# Fitting an antibody to a bacterial DUF2442 protein

An aspartate sits in a loop of this bacterial DUF2442 domain-containing protein, offering a binder both a negative charge and backbone hydrogen bonds. It was part of the site covered by an antibody Fv, whose mutants were each compared with the best design so far, the parent. Every structure and binding outcome here was computed, not measured.

Target: MYLKVTDVEYNGDYSLICTFNDGAVKKVDMTPVLDAPAFQELKDLDLFKQFGLDETIFWGNGADIAPEWLYQNGVPVA

Starting Fv: VH: QVQLVQSGAEVKKPGASVKVSCKAFGYTFTRSGIHWVRQAPGQGLEWVGWINPYNGKTNYAQKFQGRVTMTRDTSISTAYMELSRLRSDDTAVYYCARGSHLGGAFDIWGQGTMVTVSS VL: DIQMTQSPSSVSASVGDRVTIACRASESITFFLNWYQQRPGKAPQLLIYAANFLQSGVPSRFSGSGSGTDFTLTINSLQPEDFATYYCQQFKGYPFTFGGGTKLEIK

Backbone model:
């Protein structure tokens, strides 16, 4: 079974709350990825908030992110 | 099944133009960037540029600026790369690829289009 | 432009060997590095993304490591199907650039 993001919520600043198909819920700081060229325009928080979900998180500018990166770099939410 | 299918091989004379197509199947075309990468016979990989299919914005490697135009038609999920003023050192296989994982990893590639430029 | 230098340019190895391929960036690219495999006559295939994440469907004998400027692809227990050319690619900055490739030949 491949890892998938099943829900995502904006959590302030450049932070997201992600729910995964194994039931895990994690808070993820997206700041480390903002230097990637596809993410540079997403430093504008209004654009950052305009994400979609299709098994993982994506943005209209062509940026997306692997569920495995989110999972490994997130911290569990109690 | 997610795939990218490219137009067929082209033989061109120096000075001509070529337009290669790349049709997307099995995913939402406007969601991910389309990159173009070429490979001369027996050589390594060279990034040409990319297009955002949602808004049509492009980024070209400086080497190709002024000779390359990337476009798309969202109604048929197809991206295009046109290279003008062809010369013999443009002979290469041209790949389209889907950008994923922060927009910078190419997780799906077309089969390649051989463009041969000879006098 | 960020230059990517791969070494070695070619390597001969036997089935079952452990092979390492190095990639060096001309400036820090933090973790914005990918690895690809290309079999003769085929399009490249993504192996490793973001330095050390294994792409879906890629065998676990492949692994990536490194950060900053120095990166390594490792193949544990080389298989006959691993005969191919391997490329690193940075995506820290435009233009995206590839290493020169490493051709892996099986003895």
């Amino acid at each position: 079974m491949y890892l998938k993001v099943t829900d995502v919520e904006y959590n302030g600043d450049y932070s997201l709350i992600c729910t995964f198909n194994d039931g895990a819920v994690k808070k993820v700081d997206m700041t480390p990825v903002l230097d990637a060229p596809a993410f540079q325009e997403l430093k504008d928080l209004d654009l950052f908030k305009q994400f979609g979900l299709d098994e993982t998180i994506f943005w209209g500018n062509g940026a997306d992110i692997a569920p495995e990166w989110l999972y490994q770099n997130g911290v569990p939410v109690a | 099944q997610v795939q990218l299918v490219q137009s067929g091989a082209e033989v061109k004379k120096p000075g001509a133009s070529v337009k290669v197509s790349c049709k997307a199947f099995g995913y939402t075309f406007t969601r991910s960037g389309i990159h173009w990468v070429r490979q001369a016979p027996g050589q390594g990989l060279e990034w040409v540029g990319w297009i955002n299919p949602y808004n049509g914005k492009t980024n070209y490697a400086q080497k190709f600026q002024g000779r390359v135009t990337m476009t798309r038609d969202t109604s048929i999920s197809t991206a295009y790369m046109e290279l003008s003023r062809l010369r013999s050192d443009d002979t290469a296989v041209y790949y389209c690829a889907r950008g994923s994982h922060l927009g910078g990893a190419f997780d799906i590639w077309g089969q390649g289009t051989m463009v041969t430029v000879s006098s | 432009d960020i230059q990517m230098t791969q070494s070695p340019s070619s390597v001969s190895a036997s089935v079952g060997d452990r092979v390492t391929i190095a990639c060096r960036a001309s400036e820090s690219i933090t973790f914005f590095l990918n690895w690809y495999q290309q079999r003769p006559g085929k399009a490249p295939q993504l192996l490793i993304y973001a330095a050390n994440f294994l792409q879906s469907g890629v065998p676990s004998r492949f692994s990536g490591s490194g950060s900053g400027t120095d990166f390594t692809l490792t193949i544990n227990s080389l298989q006959p199907e691993d005969f191919a050319t391997y490329y690193c690619q940075q995506f820290k900055g435009y233009p995206f650039t590839f290493g020169g490739g490493t051709k892996l030949e099986i003895k």

Antibody residues carry HC (heavy chain) or LC (light chain), and unprefixed residues are the target's. Numbering runs sequentially along each chain.

## The heavy-chain loops

The first mutant changed HC leucine 102 to glycine. This CDR-H3 leucine lay against Val33, Phe39 and Ile65 and paired its backbone with Asp64. Predicted binding fell, and the parent stayed. No reliable pose emerged, but glycine probably left that hydrophobic patch uncovered.

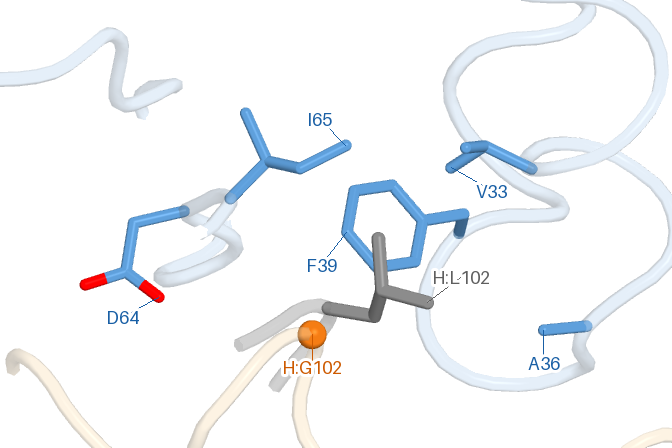
HC leucine 102 to glycine near Val33, Phe39 and Ile65, with the old side chain gray, the new orange and target residues blue. The close-ups each come from a single predicted structure, whose polar contacts are dashed; only those that persist from model to model count as bonds in the text.

HC arginine 31 to phenylalanine replaced a CDR-H1 residue that touched Phe58 and formed a salt bridge with Asp54. The computed verdict was impaired binding. The pose was uncertain, though losing a positive charge beside an aspartate was a plausible cause.

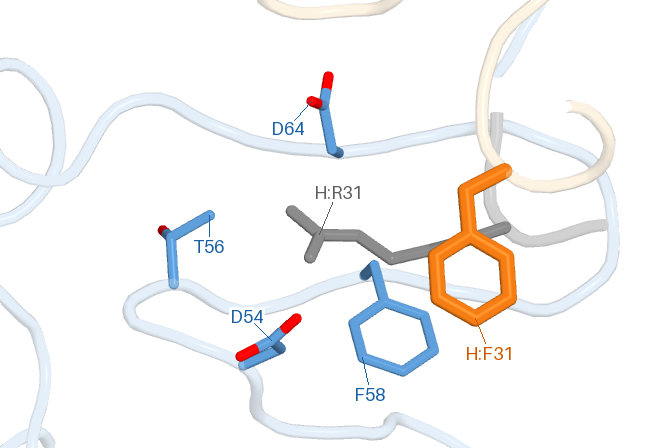
HC arginine 31 to phenylalanine near Asp54, Phe58 and Asp64.

HC glycine 33 to asparagine added a side chain where CDR-H1 only grazed Gly62. The modelled interface became stronger, making this the parent. Asparagine merely brushed Asn61 and Gly62, and LC Phe96 left Pro37, so the contacts did not explain the gain.

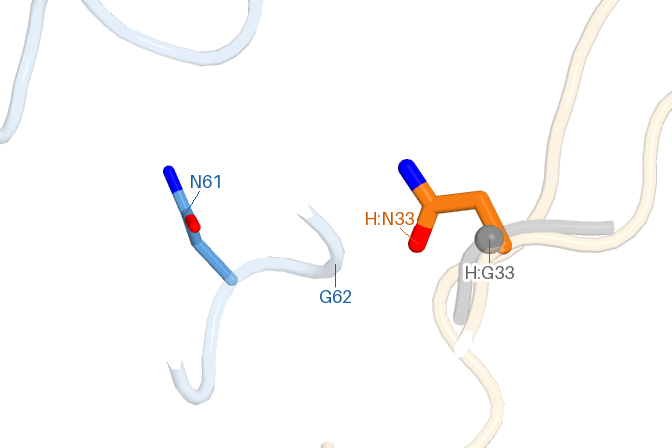
HC glycine 33 to asparagine near Asn61 and Gly62.

HC asparagine 33 to tyrosine put a ring at that same light contact. It was predicted to reduce affinity sharply and gave no dependable pose. Perhaps a space that accepted asparagine was too tight for tyrosine.

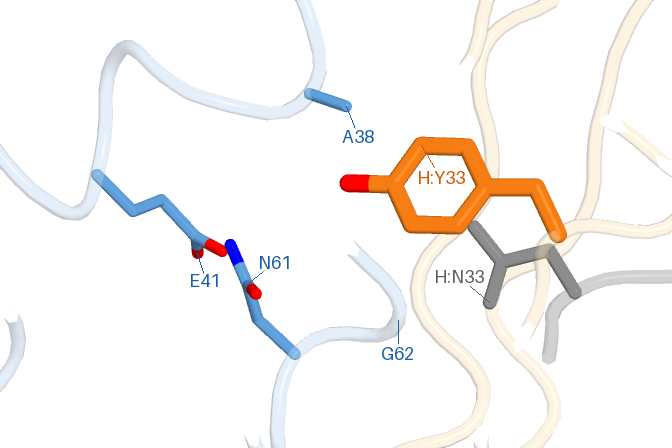
HC asparagine 33 to tyrosine near Ala38, Asn61 and Gly62.

## The light chain and the target's helices

LC phenylalanine 53 to tyrosine added a hydroxyl to a CDR-L2 ring resting on Glu68, Trp69 and Gln72. Predicted binding dropped steeply. Without a trustworthy pose, one guess was that the hydroxyl could not fit against this helix.

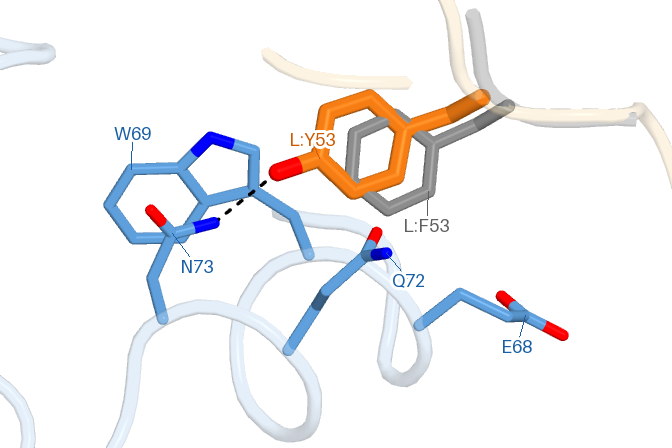
LC phenylalanine 53 to tyrosine near Glu68, Trp69 and Gln72.

LC tyrosine 94 to leucine altered a CDR-L3 contact with Pro37. The computed verdict was little change, and tyrosine stayed. Leucine still met Pro37, joined by HC Trp50 and LC Phe96, while HC Arg31 lost a salt bridge to Asp64. Either side chain seemed able to cover the proline.

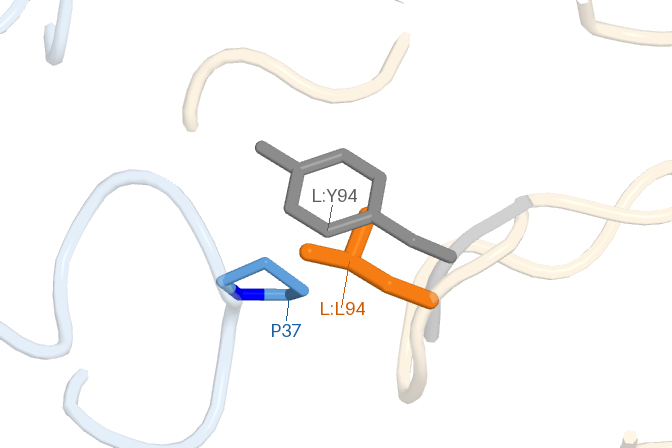
LC tyrosine 94 to leucine beside Pro37.

LC phenylalanine 32 to leucine came with LC serine 56 to glycine. The CDR-L1 ring had touched Val33, Asp35 and Ala36, and the CDR-L2 serine had touched Tyr2. The modelled interface became neither clearly stronger nor weaker, so neither was kept. The Val33 and Tyr2 contacts disappeared, apparently at little net cost.

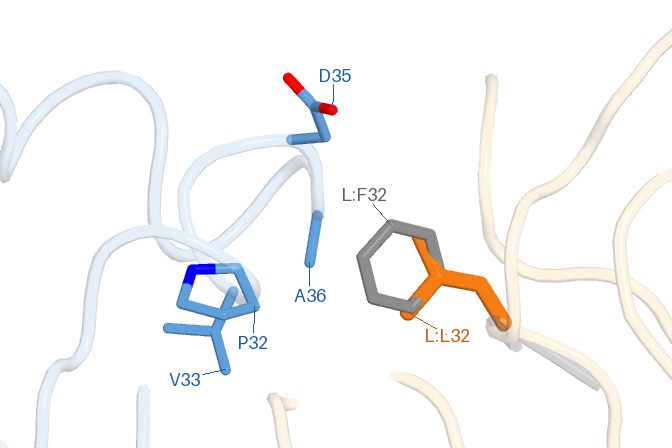
LC phenylalanine 32 to leucine near Val33, Asp35 and Ala36.

Another mutant paired HC asparagine 33 to tyrosine, beside Asn61 and Gly62, with LC phenylalanine 31 to leucine, at a contact with Pro32. The pair was predicted to reduce affinity greatly and yielded no reliable pose. Tyrosine alone had done similar damage, leaving the leucine's effect unknown.

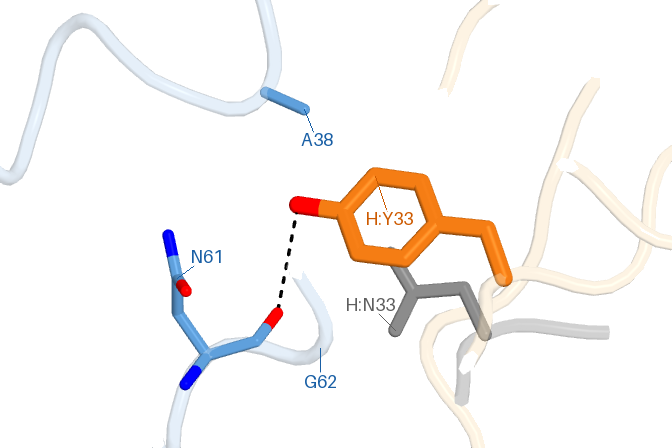
HC asparagine 33 to tyrosine near Ala38, Asn61 and Gly62.

LC lysine 92 to arginine preserved the charge of a CDR-L3 residue that skimmed Asp35 and Pro37. Predicted binding improved, and this became the parent. Arginine settled against Asp35 and hydrogen-bonded to its backbone, probably helped by its longer reach and several donor groups.

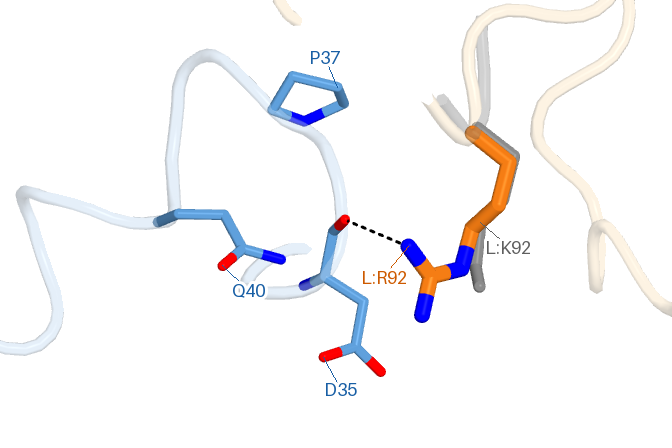
LC lysine 92 to arginine near Asp35 and Pro37.

## Around the Asn61 loop

HC asparagine 33 to alanine accompanied HC asparagine 52 to glutamine. The former asparagine had brushed Asn61 and Gly62, while the latter, in CDR-H2, bonded to the Gly60 backbone. The computed verdict was weaker binding. Alanine grazed only Gly62, and glutamine shifted its bond to Asn61. Either could have loosened the fit.

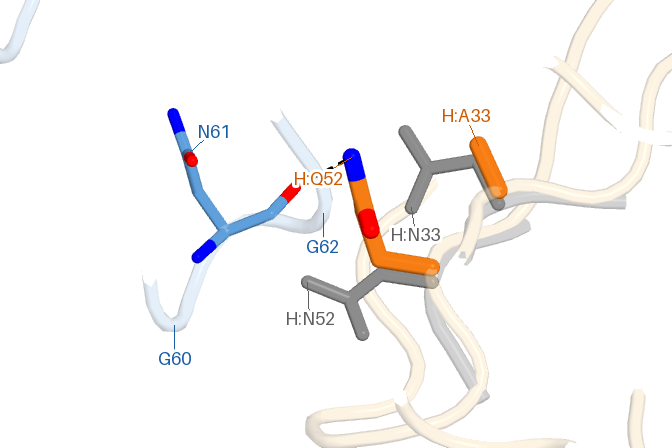
HC asparagine 52 to glutamine and HC asparagine 33 to alanine near Gly60, Asn61 and Gly62.

HC asparagine 33 to aspartate, facing the same loop, came with LC glycine 93 to tyrosine, at the edge of Pro37. The modelled interface became weaker. Both new residues made only faint contact. HC Asn52 gained a bond to the Asn61 backbone, and LC Arg92 traded its Asp35 backbone bond for a salt bridge. Extra negative charge may have suited this acidic site poorly, but neither replacement was isolated.

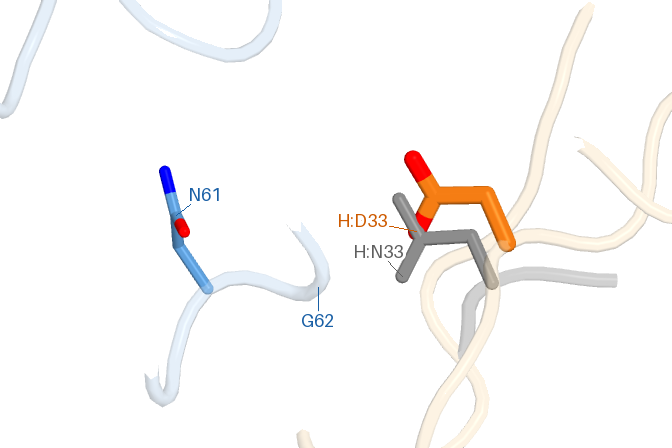
HC asparagine 33 to aspartate near Asn61 and Gly62.

HC tyrosine 54 to isoleucine was combined with HC serine 100 to phenylalanine. The CDR-H2 tyrosine had scarcely reached Gly60, and the CDR-H3 serine had hydrogen-bonded to Asp64. The pair was predicted to enhance affinity, and both were carried forward. Isoleucine rested on Gly60 and phenylalanine on Ala66. HC Asn33 and HC Asn52 gained bonds to the Asn61 backbone, and HC His101 reached Ile65. Together these contacts seemingly outweighed the serine's lost bond.

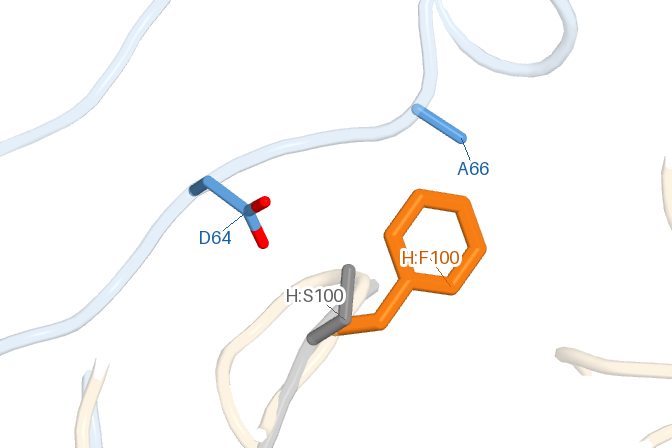
HC serine 100 to phenylalanine near Asp64 and Ala66.

## The acidic residues and their neighbors

HC arginine 31 to serine came with LC arginine 92 to histidine. The HC arginine had touched Asp54 and Phe58 and bridged to Asp64, while the LC arginine held the Asp35 backbone. Predicted binding fell sharply. Serine kept only Phe58, and histidine just grazed Pro37. Contacts shifted elsewhere too, but removing two positive charges from an acidic site was the likely cost.

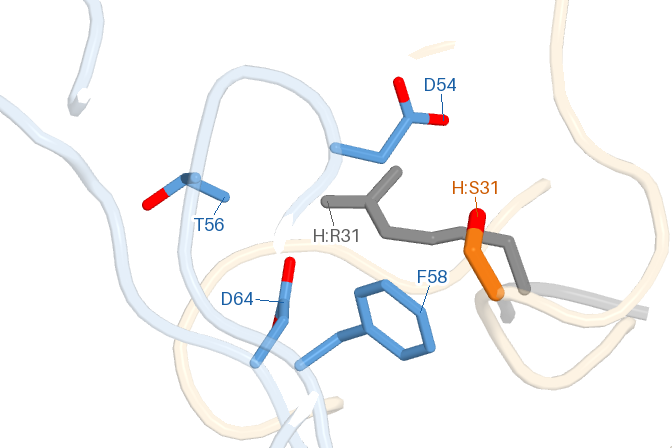
HC arginine 31 to serine near Asp54, Phe58 and Asp64.

HC lysine 57 to arginine changed a CDR-H2 residue in glancing contact with Glu41. The computed verdict was essentially no change, so lysine remained. Arginine found no lasting partner, suggesting a peripheral position.

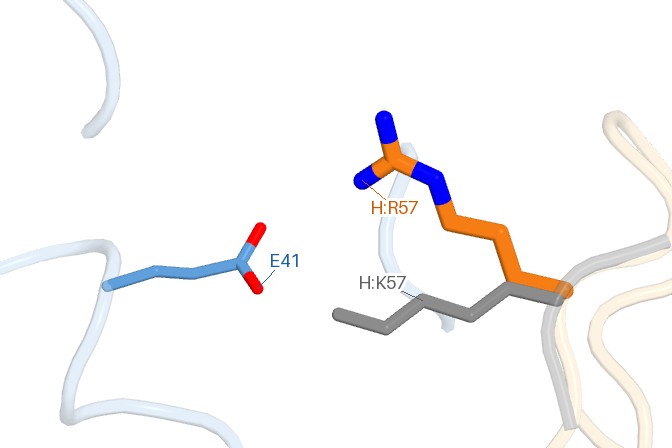
HC lysine 57 to arginine near Glu41.

HC phenylalanine 100 to tryptophan enlarged the ring lying on Ala66. The modelled interface stayed about as strong, and the parent was retained. Tryptophan also reached Thr56, Asp64 and Pro67, but covering this partly polar surface apparently added little.

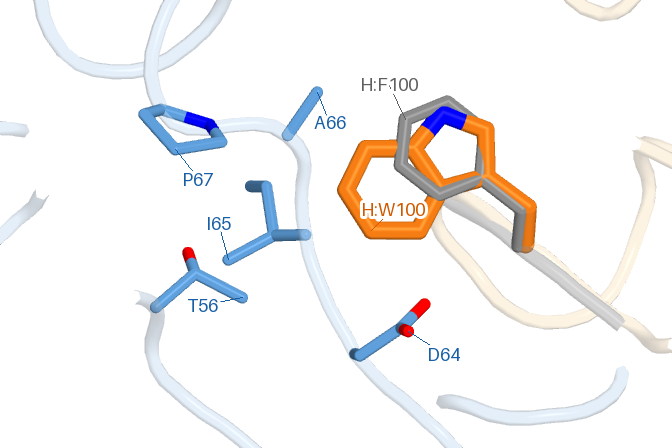
HC phenylalanine 100 to tryptophan near Thr56, Asp64, Ala66 and Pro67.

HC asparagine 52 to glutamine, now alone, lengthened a side chain bonded to the Gly60 and Asn61 backbones. It was predicted to be roughly neutral for affinity and was not kept. Glutamine held Asn61, while HC Asn33 lost its bond there and HC Ile54 left Gly60. This tolerance hinted that alanine had caused the earlier pair's decline, although the parent differed.

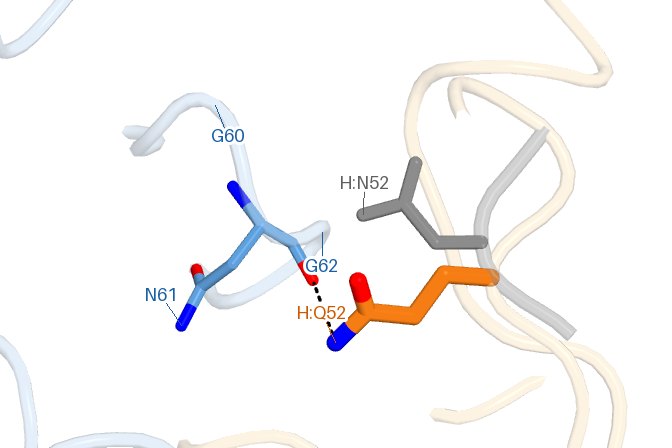
HC asparagine 52 to glutamine near Gly60 and Asn61.

## Asp35 and the hydrophobic patch

LC phenylalanine 32 to tyrosine added a hydroxyl to the ring against Asp35 and Ala36. Predicted binding improved, giving a new parent. Tyrosine kept both contacts and hydrogen-bonded to Asp35 and the Ala36 backbone. LC Arg92 gained a salt bridge with Asp35, although LC Phe31 left Pro32. The hydroxyl probably helped because polar partners lay within reach.

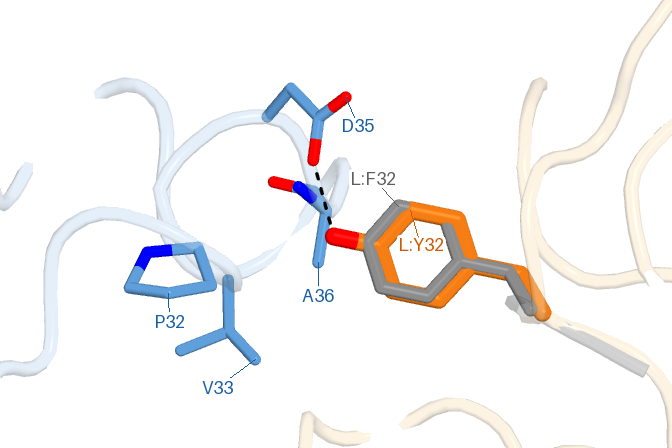
LC phenylalanine 32 to tyrosine near Asp35 and Ala36.

HC leucine 102 to isoleucine was paired with LC arginine 92 to leucine. The HC leucine had nestled among Val33, Ala36, Phe39 and Ile65, and the arginine had gripped Asp35. The pair was predicted to reduce affinity greatly. Isoleucine lost Ala36 but kept its other contacts, whereas LC Leu92 only skimmed Asp35 and Pro37. Losing the arginine's bonds was a plausible cause, though isoleucine's branching may also have mattered.

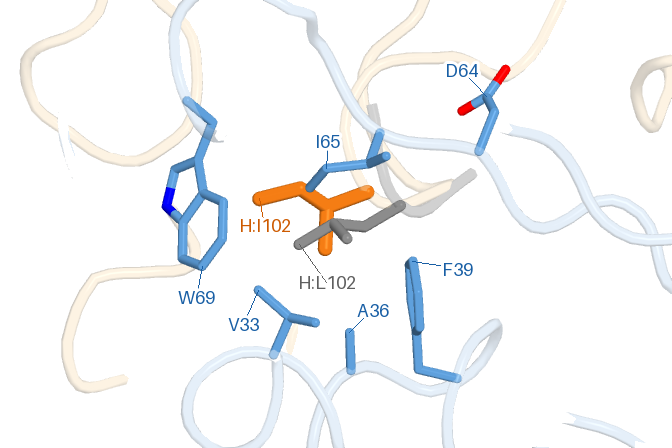
HC leucine 102 to isoleucine near Val33, Ala36, Phe39 and Ile65.

## The whole interface

The best design combined HC glycine 33 to asparagine, HC tyrosine 54 to isoleucine, HC serine 100 to phenylalanine, LC phenylalanine 32 to tyrosine and LC lysine 92 to arginine. Its predicted binding was far better than the start's, and its interface was confidently modelled.

Final Fv: VH: QVQLVQSGAEVKKPGASVKVSCKAFGYTFTRSNIHWVRQAPGQGLEWVGWINPINGKTNYAQKFQGRVTMTRDTSISTAYMELSRLRSDDTAVYYCARGFHLGGAFDIWGQGTMVTVSS VL: DIQMTQSPSSVSASVGDRVTIACRASESITFYLNWYQQRPGKAPQLLIYAANFLQSGVPSRFSGSGSGTDFTLTINSLQPEDFATYYCQQFRGYPFTFGGGTKLEIK

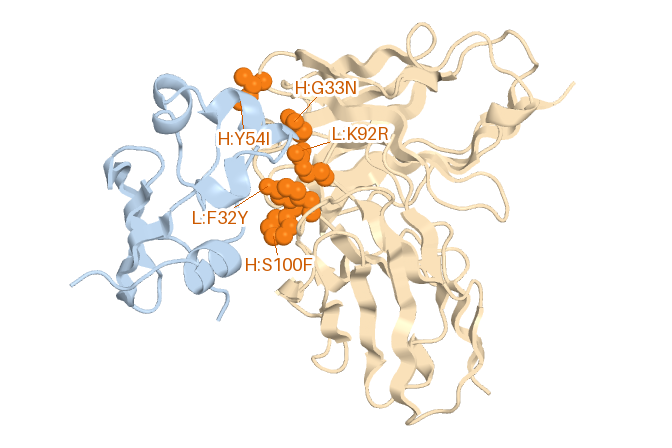
The final complex, with the target pale blue, the binder pale orange and side chains that differ from the start as orange spheres.

The predictions favored leucine at HC 102, covering the hydrophobic patch while its backbone paired with Asp64, and arginines at HC 31 and LC 92 facing the aspartates. They also favored tyrosine at LC 32 beside Asp35, phenylalanine at LC 53 against the Trp69 helix, and a small neutral amide at HC 33. HC Ile54 and HC Phe100 helped as a nonpolar pair.

They argued against glycine at HC 102, tyrosine at HC 33 or LC 53, and mutants that gave up either arginine. Extra bulk at HC 100 and arginine at HC 57 brought no predicted benefit.